A phenylalanine stands in a loop of the target site, just after two consecutive asparagines. The target is a sulfatase-modifying factor enzyme-like domain-containing protein from a Candidatus Desantisbacteria bacterium, and the binder is a 74-residue miniprotein. Every structure and every effect on binding described here is computed by a model, not measured.

Target sequence: MINDDEWGIIKYEDSRWKSSSGYEKYPAVNITWYGANQYAKWAGKRLPTEAEWEKACRASSNTKYCCGEVESNLVEYAWNGYNSGNKTHPVGQKKPNSYGIYDMIGNAWEWCSDWYDADYYKSSPYKNPQGPDSGSLRVMRGGSWNNFTVMYRSANRYSLDPRFKWNGNSIGFRCARSSAQ

Starting binder: QNPPDQQQSMPQDKNGRAVILNSRDLKKFFKKAKKFLLELLKDDGVSEEEIDKDIELYYKIYEAMYKKKEEEKQ

Backbone model:
């Protein structure tokens, strides 16, 4: 279950998290997987699994893009390389999906909890797949403000070293509610 | 560093900051990006024609950005 939560440019300073001034409404970018995971735990939440992320993005759709089969709809739902002016934008300025969730495509890539494995879903559990038990790269989904349109397909998967941090403000995260809270 | 955006996204420097390329360098950039996208998306049902359409669209957008930047220098 994914919530519309603590998006914004955030910093870890003096053993605490805080928003950068003027960016409180922006996606939380410029953070490693470990930083994102630590923030989520600090907030009493967790990173979504890749399966949870995709379910939230599709919002019951089975189309090529979360917003439909036609890529021309993307400009209404996503900040992408076509329309972003080479930057992130405040969350919630585009149309939400049918679950009412904003910015599931574009604006910023989003870390998921899973280790990446290209073949995982050939053998994954049907319910609540958590990804493989180990790996070297973590899953990222959704694309950012600077990607080609073809990168925003609902099924598009990407991975990155969890220690990596991208200075261009293109990689962030969102939290999912903990069911064991 | 090898960020995920180098070949599948718009032009940027080694620190991920957006750059506005002249037309010649922009053509070189998108030629490399096409090769990358073809490999990345080969199993996803994305045709070369779809990738070409996407590249042509973004080439026009970024070429216009370059022209605007040159006008602002005056």
């Amino acid at each position: 279950m994914i919530n519309d939560d603590e998006w914004g440019i955030i910093k870890y300073e003096d053993s605490r998290w805080k928003s950068s001034s003027g960016y409180e409404k922006y996606p939380a970018v410029n953070i490693t997987w470990y930083g994102a995971n630590q923030y989520a735990k600090w907030a009493g939440k967790r990173l979504p699994t890749e399966a949870e992320w995709e379910k939230a993005c599709r919002a019951s759709s089975n189309t090529k893009y979360c917003c439909g089969e036609v890529e021309s709809n993307l400009v209404e739902y996503a900040w992408n390389g076509y329309n972003s002016g080479n930057k992130t934008h405040p969350v919630g300025q585009k149309k939400p999906n049918s679950y009412g969730i904003y910015d599931m495509i574009g604006n910023a890539w989003e870390w998921c909890s899973d280790w990446y494995d290209a073949d995982y879903y050939k053998s994954s559990p049907y319910k609540n797949p958590q990804g493989p038990d180990s790996g070297s790269l973590r899953v990222m989904r959704g694309g950012s403000w600077n990607n080609f349109t073809v990168m925003y397909r609902s099924a598009n998967r990407y991975s990155l070293d969890p220690r990596f941090k991208w200075n261009g403000n293109s990689i962030g995260f969102r939290c999912a509610r903990s069911s064991a809270q | 560093q090898n960020p995920p955006d180098q070949q599948q996204s718009m032009p940027q420097d080694k620190n991920g900051r957006a750059v506005i390329l002249n037309s010649r360098d922009l053509k070189k950039f998108f030629k490399k990006a096409k090769k990358f996208l073809l490999e990345l998306l080969k199993d996803d049902g994305v045709s070369e024609e779809e990738i070409d359409k996407d590249i042509e669209l973004y080439y026009k957008i970024y070429e216009a950005m370059y022209k605007k930047k040159e006008e602002e220098k005056q």

The model finds no convincing placement for the starting binder. Each trial alters the best design so far, called the baseline. Below, residues numbered up to 61 are the binder's, and higher numbers are the target's.

What do Q7A, Q8N and S9P in the N-terminal loop do, together with I61K in helix 2? Predicted binding improves greatly, and this becomes the baseline. The binder now docks: Ala7 touches the target's Met151 and hydrogen-bonds through its backbone to Asn147, Asn8 meets Asn146, and Pro9 lies against Asn146, Asn147 and Phe148. Lys61 bonds to the backbone of Gly81 and Tyr82, which an isoleucine side chain cannot do.

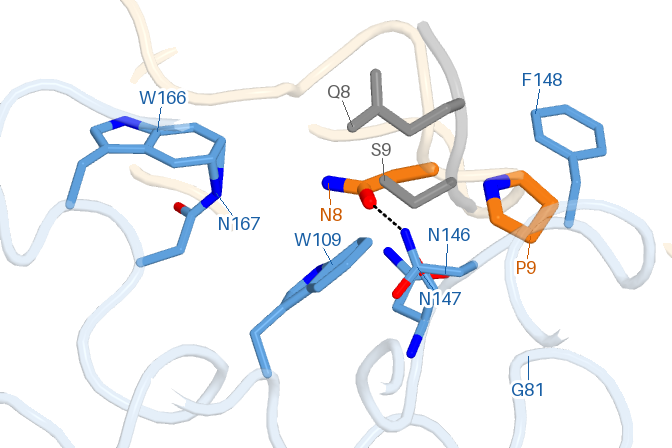
Q8N and S9P near the target's Asn146, Asn147 and Phe148, with old side chains gray, new ones orange and target residues blue. Each close-up shows one of several predicted models, with close polar atoms joined by dashes; the text goes by what most predictions agree on, which may be fewer bonds.

What follows from M10E in the loop, with D54M and K61L in helix 2? The design is far less likely to bind, by the model, and has no reliable pose. In the baseline, Met10 rests on the target's Asn86 and Trp145, while Asp54 hydrogen-bonds to Thr149 and the backbone of Thr149 and Val150. Hydrophobic side chains at 54 and 61 cannot supply the old polar bonds, a plausible cause.

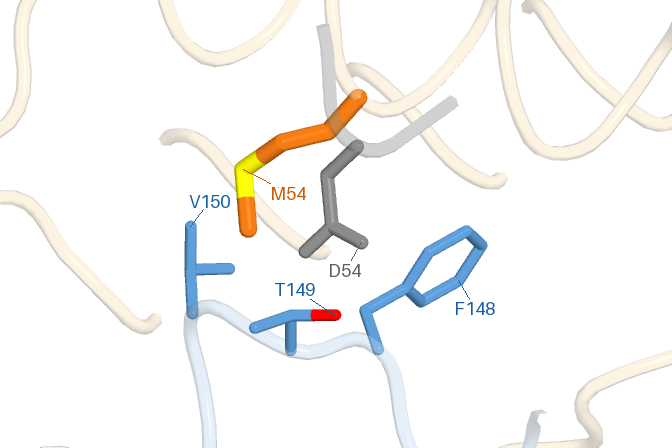
D54M laid onto the earlier pose, beside the target's Phe148, Thr149 and Val150.

How does the loop change N8D fare alongside D54S and K61M? Predicted affinity is much lower. Asp8 adds a bond to the target's Asn147, and Ser54 bonds to Tyr82 and Thr149, but Ser54 loses Phe148 and Val150, and Met61 only grazes Gly81. Salt bridges also shift. Helix 2 seems less well anchored.

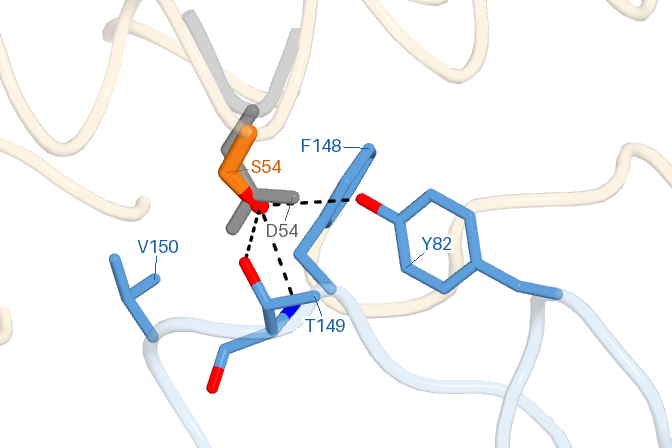
D54S with the target's Tyr82, Phe148, Thr149 and Val150.

What about A7F, N8Q and P9I in the loop, plus K61I? These are predicted to impair binding severely, leaving no dependable pose. The loop residues that met the target's Asn146 to Phe148 all grow, and Lys61's bonding group disappears, so either region could be responsible.

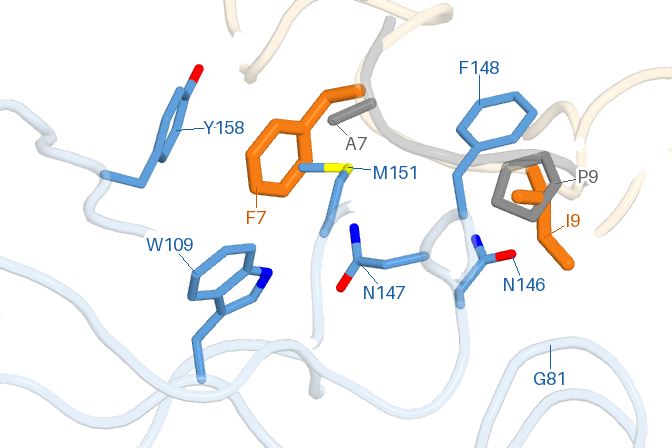
A7F and P9I near the target's Asn146, Asn147, Phe148 and Met151.

Where do the loop changes P4Q, P9V and M10Q lead, with L57Y in helix 2? The variant underperforms in silico. Val9 keeps proline's partners, and Tyr57 lies on the target's Tyr82 as leucine does, but Gln4 loses Tyr158 and Gln10 loses Trp145. Removing two prolines may also loosen the loop.

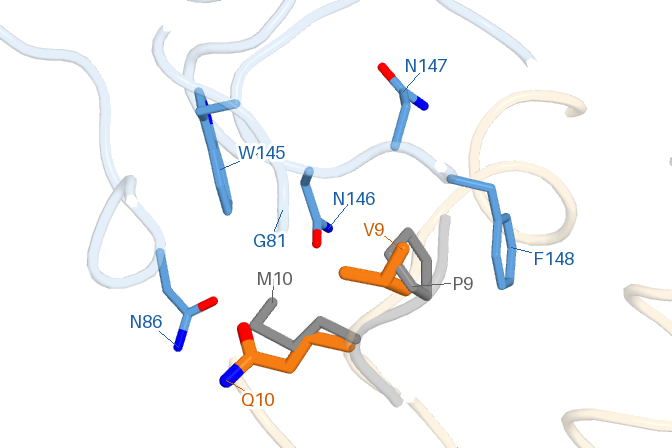
P9V and M10Q beside the target's Asn86, Trp145 and Asn146 to Phe148.

What happens with A7F, N8Q and P9I while Lys61 stays? Predicted binding is reduced, though a pose survives. Phe7 reaches the target's Trp109, Met140 and Trp166 and Ile9 adds Gly81, while Gln8 only brushes Asn146, so wider contact is not enough. This design differs from the fourth trial's only at 61, which shows that lysine serves better than isoleucine there in the model.

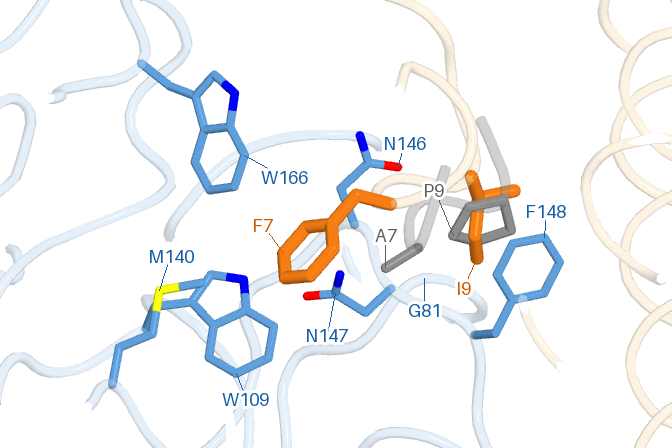
A7F and P9I among the target's Trp109, Met140, Phe148 and Trp166.

How does the binder respond to D5F and P9Y in the loop, L40V in helix 1 and D54W? Predicted affinity drops steeply, and the model cannot place it with confidence. Asp5 has no steady partner to lose, but Leu40 covers the target's Met151 and Tyr158 in the baseline. Large rings probably fit poorly where Pro9 and Asp54 flank Phe148.

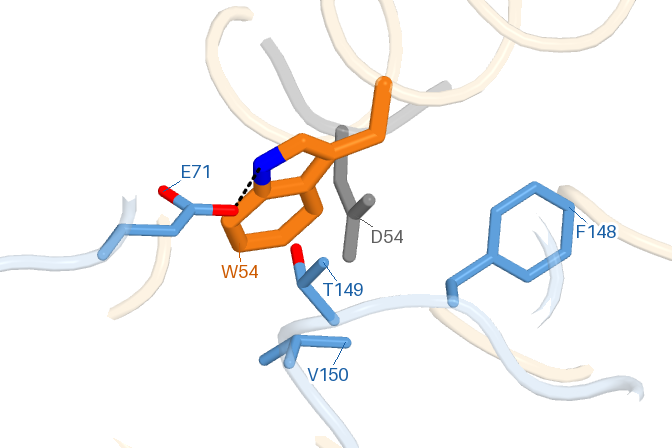
D54W near the target's Glu71, Phe148, Thr149 and Val150.

What comes of P4Q and D5Q in the loop, F30K in helix 1 and I55V in helix 2? The design underperforms badly in silico. The pose shifts: the glutamines make backbone bonds to the target's Tyr158 and Trp166, but Pro9 leaves Asn146 and Asn147. Val55 touches Phe148, whereas Lys30 abandons it, perhaps removing useful hydrophobic cover.

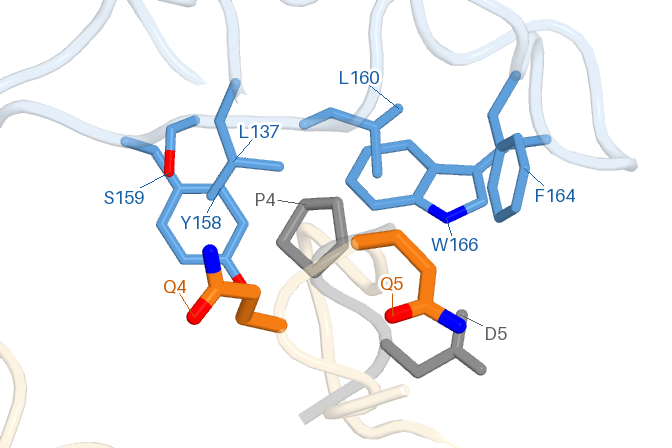
P4Q and D5Q near the target's Leu137, Tyr158, Phe164 and Trp166, with the old binder laid onto the new pose.

What is the effect of M10Q with K32E and L40K in helix 1? Predicted binding is improved, and all three pass into the baseline. Lys40 gives up the target's Met151 but still lies along Tyr158 and bonds to the backbone of Arg157, a natural use of a long chain with a polar tip. Gln10 makes only faint contact, and position 32 has no steady partner before or after. Lys40 is a likely contributor, but it is not tested alone.

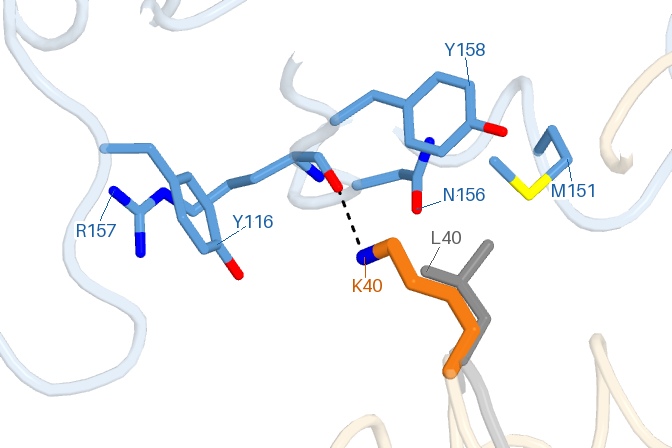
L40K beside the target's Met151, Arg157 and Tyr158.

How do Q6L and P9N in the loop combine with L57Y? They are predicted to impair binding sharply. In a shifted pose, Leu6 finds the target's Asn146 and Tyr57 stays on Tyr82, but Asn9 holds none of proline's contacts. The loop may depend on that rigid ring.

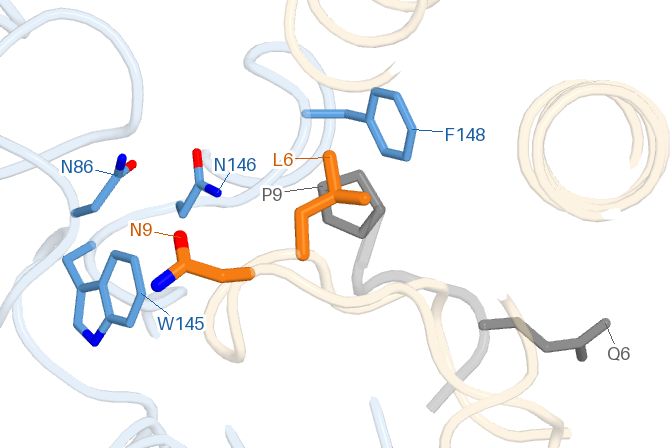
P9N and Q6L near the target's Asn146 and Phe148, with the old binder laid onto the new pose.

What of A7P, with L37M in helix 1 and G45L in the loop between the helices? By the model, this design is less likely to bind. Pro7, which has no backbone NH, loses alanine's bonds to the target's Asn147 and Phe148. Met37 keeps Phe148 but loses Val150 and Met151. A new backbone bond from Leu45 to Arg153 apparently does not compensate.

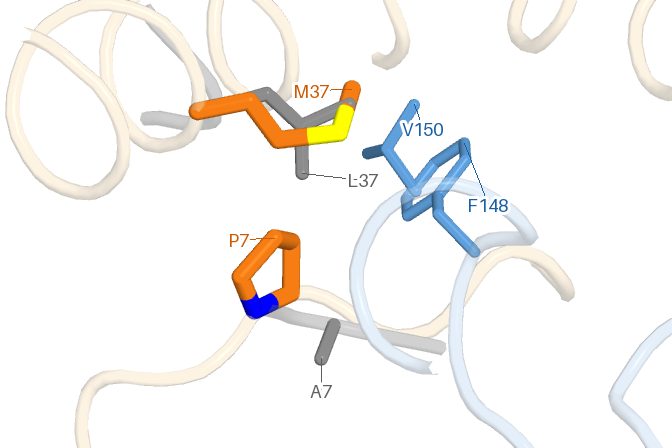
A7P and L37M by the target's Phe148 and Val150, with the old binder laid onto the new pose.

What results from A7S, F30W, G45I and L57I, spread across loops and helices? Predicted affinity is far lower. Ser7 keeps alanine's contacts and adds a bond to the target's Asn147, Trp30 still meets Phe148, Ile45 still skims Arg153, and Ile57 stays on Tyr82. The contacts do not explain the drop.

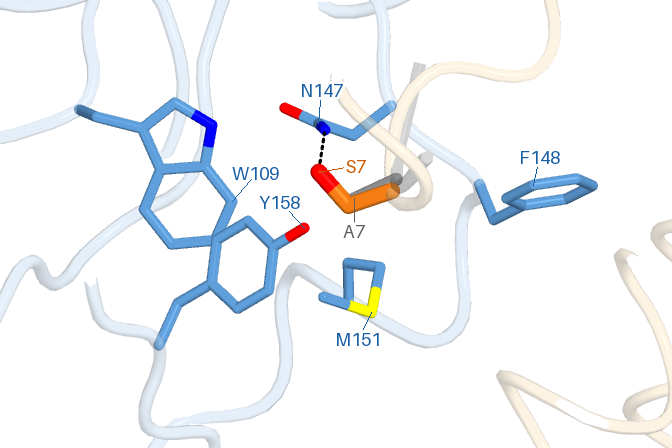
A7S beside the target's Asn147, Phe148, Met151 and Tyr158.

How does F36L in helix 1 do with K53H and L57Y in helix 2? The design outperforms in silico and becomes the baseline. Leu36 lets go of the target's Tyr158, His53 forfeits lysine's salt bridge to Glu71, and Tyr57 sets its ring against Tyr82. Elsewhere, Ala7 gains a backbone bond to Tyr158 and Asp54 a bond to Tyr82. The gain may reflect this resettling, since L57Y also appears in two designs that underperform.

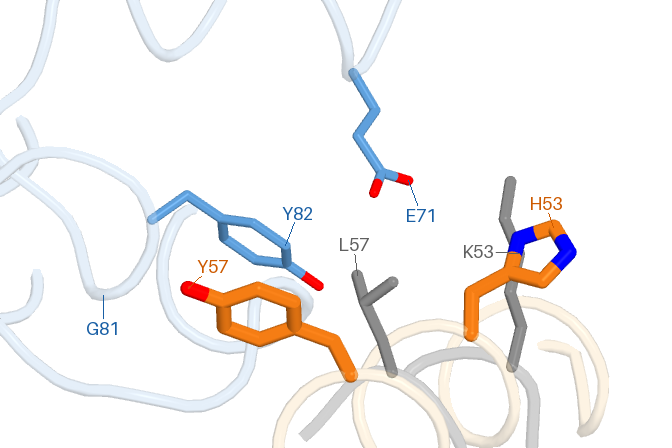
L57Y and K53H near the target's Glu71, Gly81 and Tyr82.

What do the loop changes P4E, P9N and R17K bring? Predicted binding is greatly reduced. Positions 4 and 17 lose only faint contacts, and Asn9 keeps proline's partners while adding hydrogen bonds. However, Ala7 loses its backbone bonds to the target's Phe148 and Tyr158, suggesting that the prolines help shape the surrounding loop.

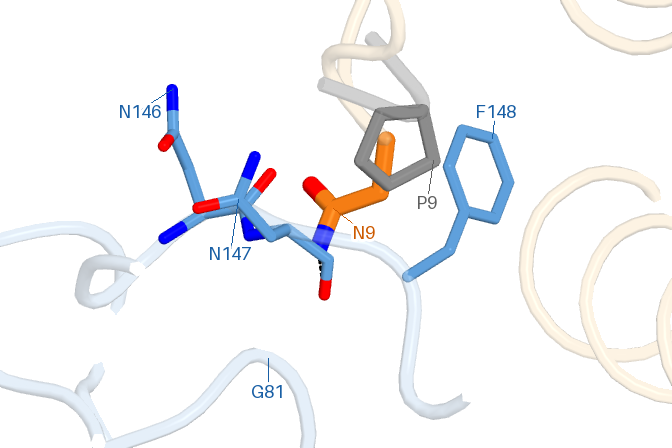
P9N against the target's Asn146, Asn147 and Phe148.

And P9T, Q10T and G16Q, in the same loop? The model makes binding much less likely. Thr10 bonds to the target's Asn146, but Asn8 stops doing so, and Thr9 retains only Phe148. Gln16 loses a marginal contact with Asn167. Again, the loop appears to sit less well without Pro9.

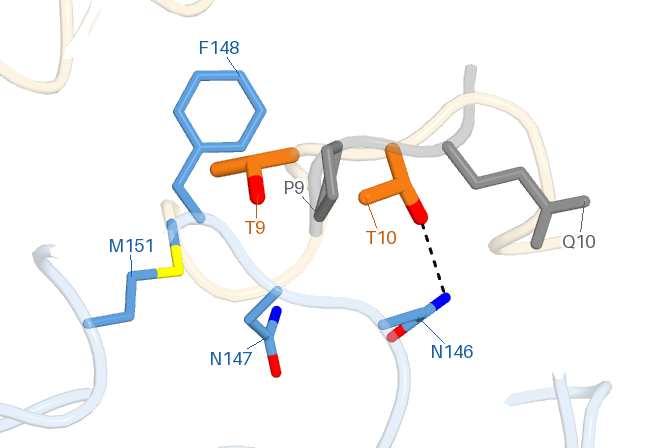
P9T and Q10T near the target's Asn146 to Phe148, with the old binder laid onto the new pose.

What happens when A7F and N8Q accompany K40L? Predicted affinity falls a long way. Gln8 still bonds to the target's Asn146, and Leu40 touches Tyr158 as lysine does. Phe7 keeps only Met151 and loses all of alanine's backbone bonds, perhaps because its bulk displaces the loop.

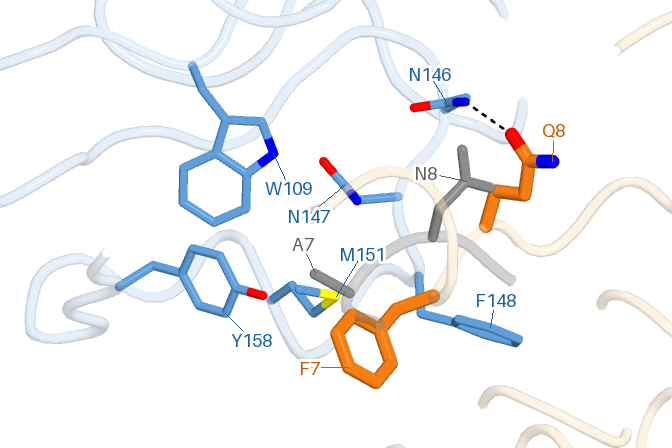
A7F and N8Q near the target's Asn146, Asn147, Met151 and Tyr158.

How do N8D, A33Q in helix 1 and V46A between the helices turn out? Together they are predicted to impair binding. Gln33 stays on the target's Phe148, but Asp8 loses the bond to Asn146, and the shorter Ala46 leaves Val150 and hardly reaches Arg153. Either loss could matter.

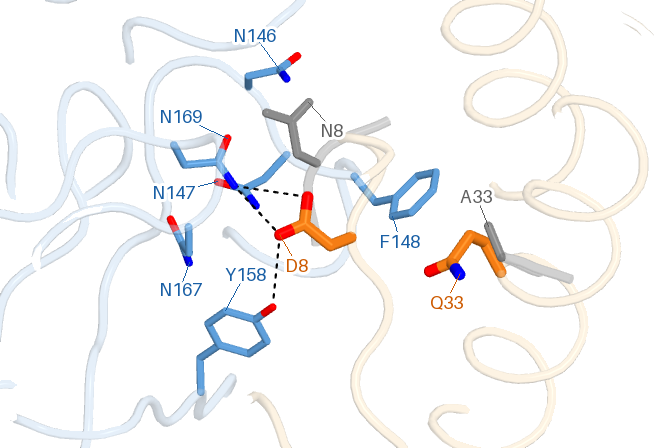
N8D and A33Q by the target's Asn146, Asn147 and Phe148.

What does Q6Y in the loop achieve with I51V and I55L in helix 2? The variant underperforms in silico. Tyr6 remains as peripheral as glutamine, Val51 loses a faint contact with the target's Val150, and Leu55 settles on Phe148. Pro3 and Ala7 lose backbone bonds to Trp166 and Tyr158 respectively, a possible indirect cost.

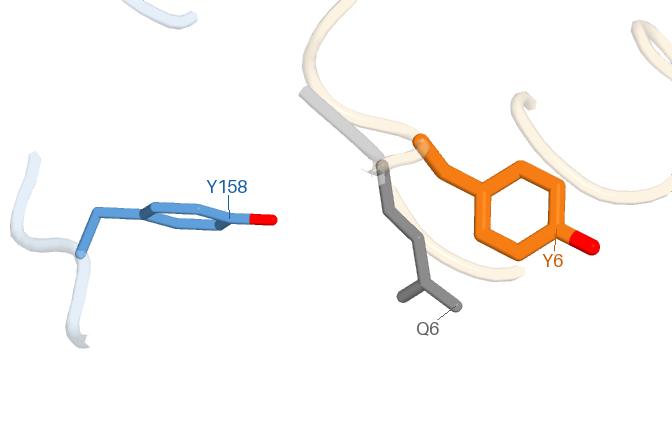
Q6Y next to the target's Tyr158.

The best design is that of the thirteenth trial, with a confidently modelled interface and far better predicted binding than the start. It carries Q7A, Q8N, S9P, M10Q, K32E, F36L, L40K, K53H, L57Y and I61K.

Final binder: QNPPDQANPQPQDKNGRAVILNSRDLKKFFKEAKKLLLEKLKDDGVSEEEIDHDIEYYYKKYEAMYKKKEEEKQ

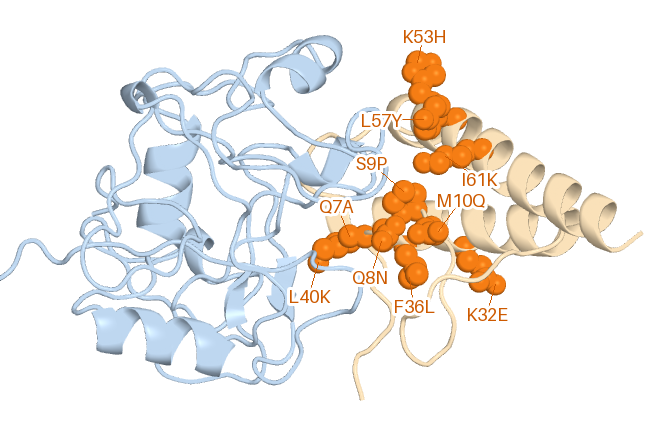
The final complex, with the target pale blue, the binder pale orange and side chains that differ from the start as orange spheres.

For this target, the predictions favor a compact loop along Asn146 to Phe148: a small Ala7 making backbone bonds, Asn8 bonding to Asn146, and a rigid Pro9, with Pro3 lying on Leu160 and Phe164. They favor hydrophobic cover for Phe148 from the binder's Phe30, Ala33 and Leu37, and for Val150 from Leu41 and Val46. Polar anchors complete the interface: Asp54 at Thr149, Glu50 at Lys64 and Arg153, and Lys61 near Asn86. Lys40 along Tyr158 and Tyr57 on Tyr82 also fit.

The predictions disfavor bulk at 7, replacing Pro9 or Asp54, and hydrophobic residues at 61. Because changes come in groups, these preferences are inferences, and only Lys61 is isolated by a direct comparison. Extra contacts repeatedly fail to raise predicted binding when the existing anchors are disturbed.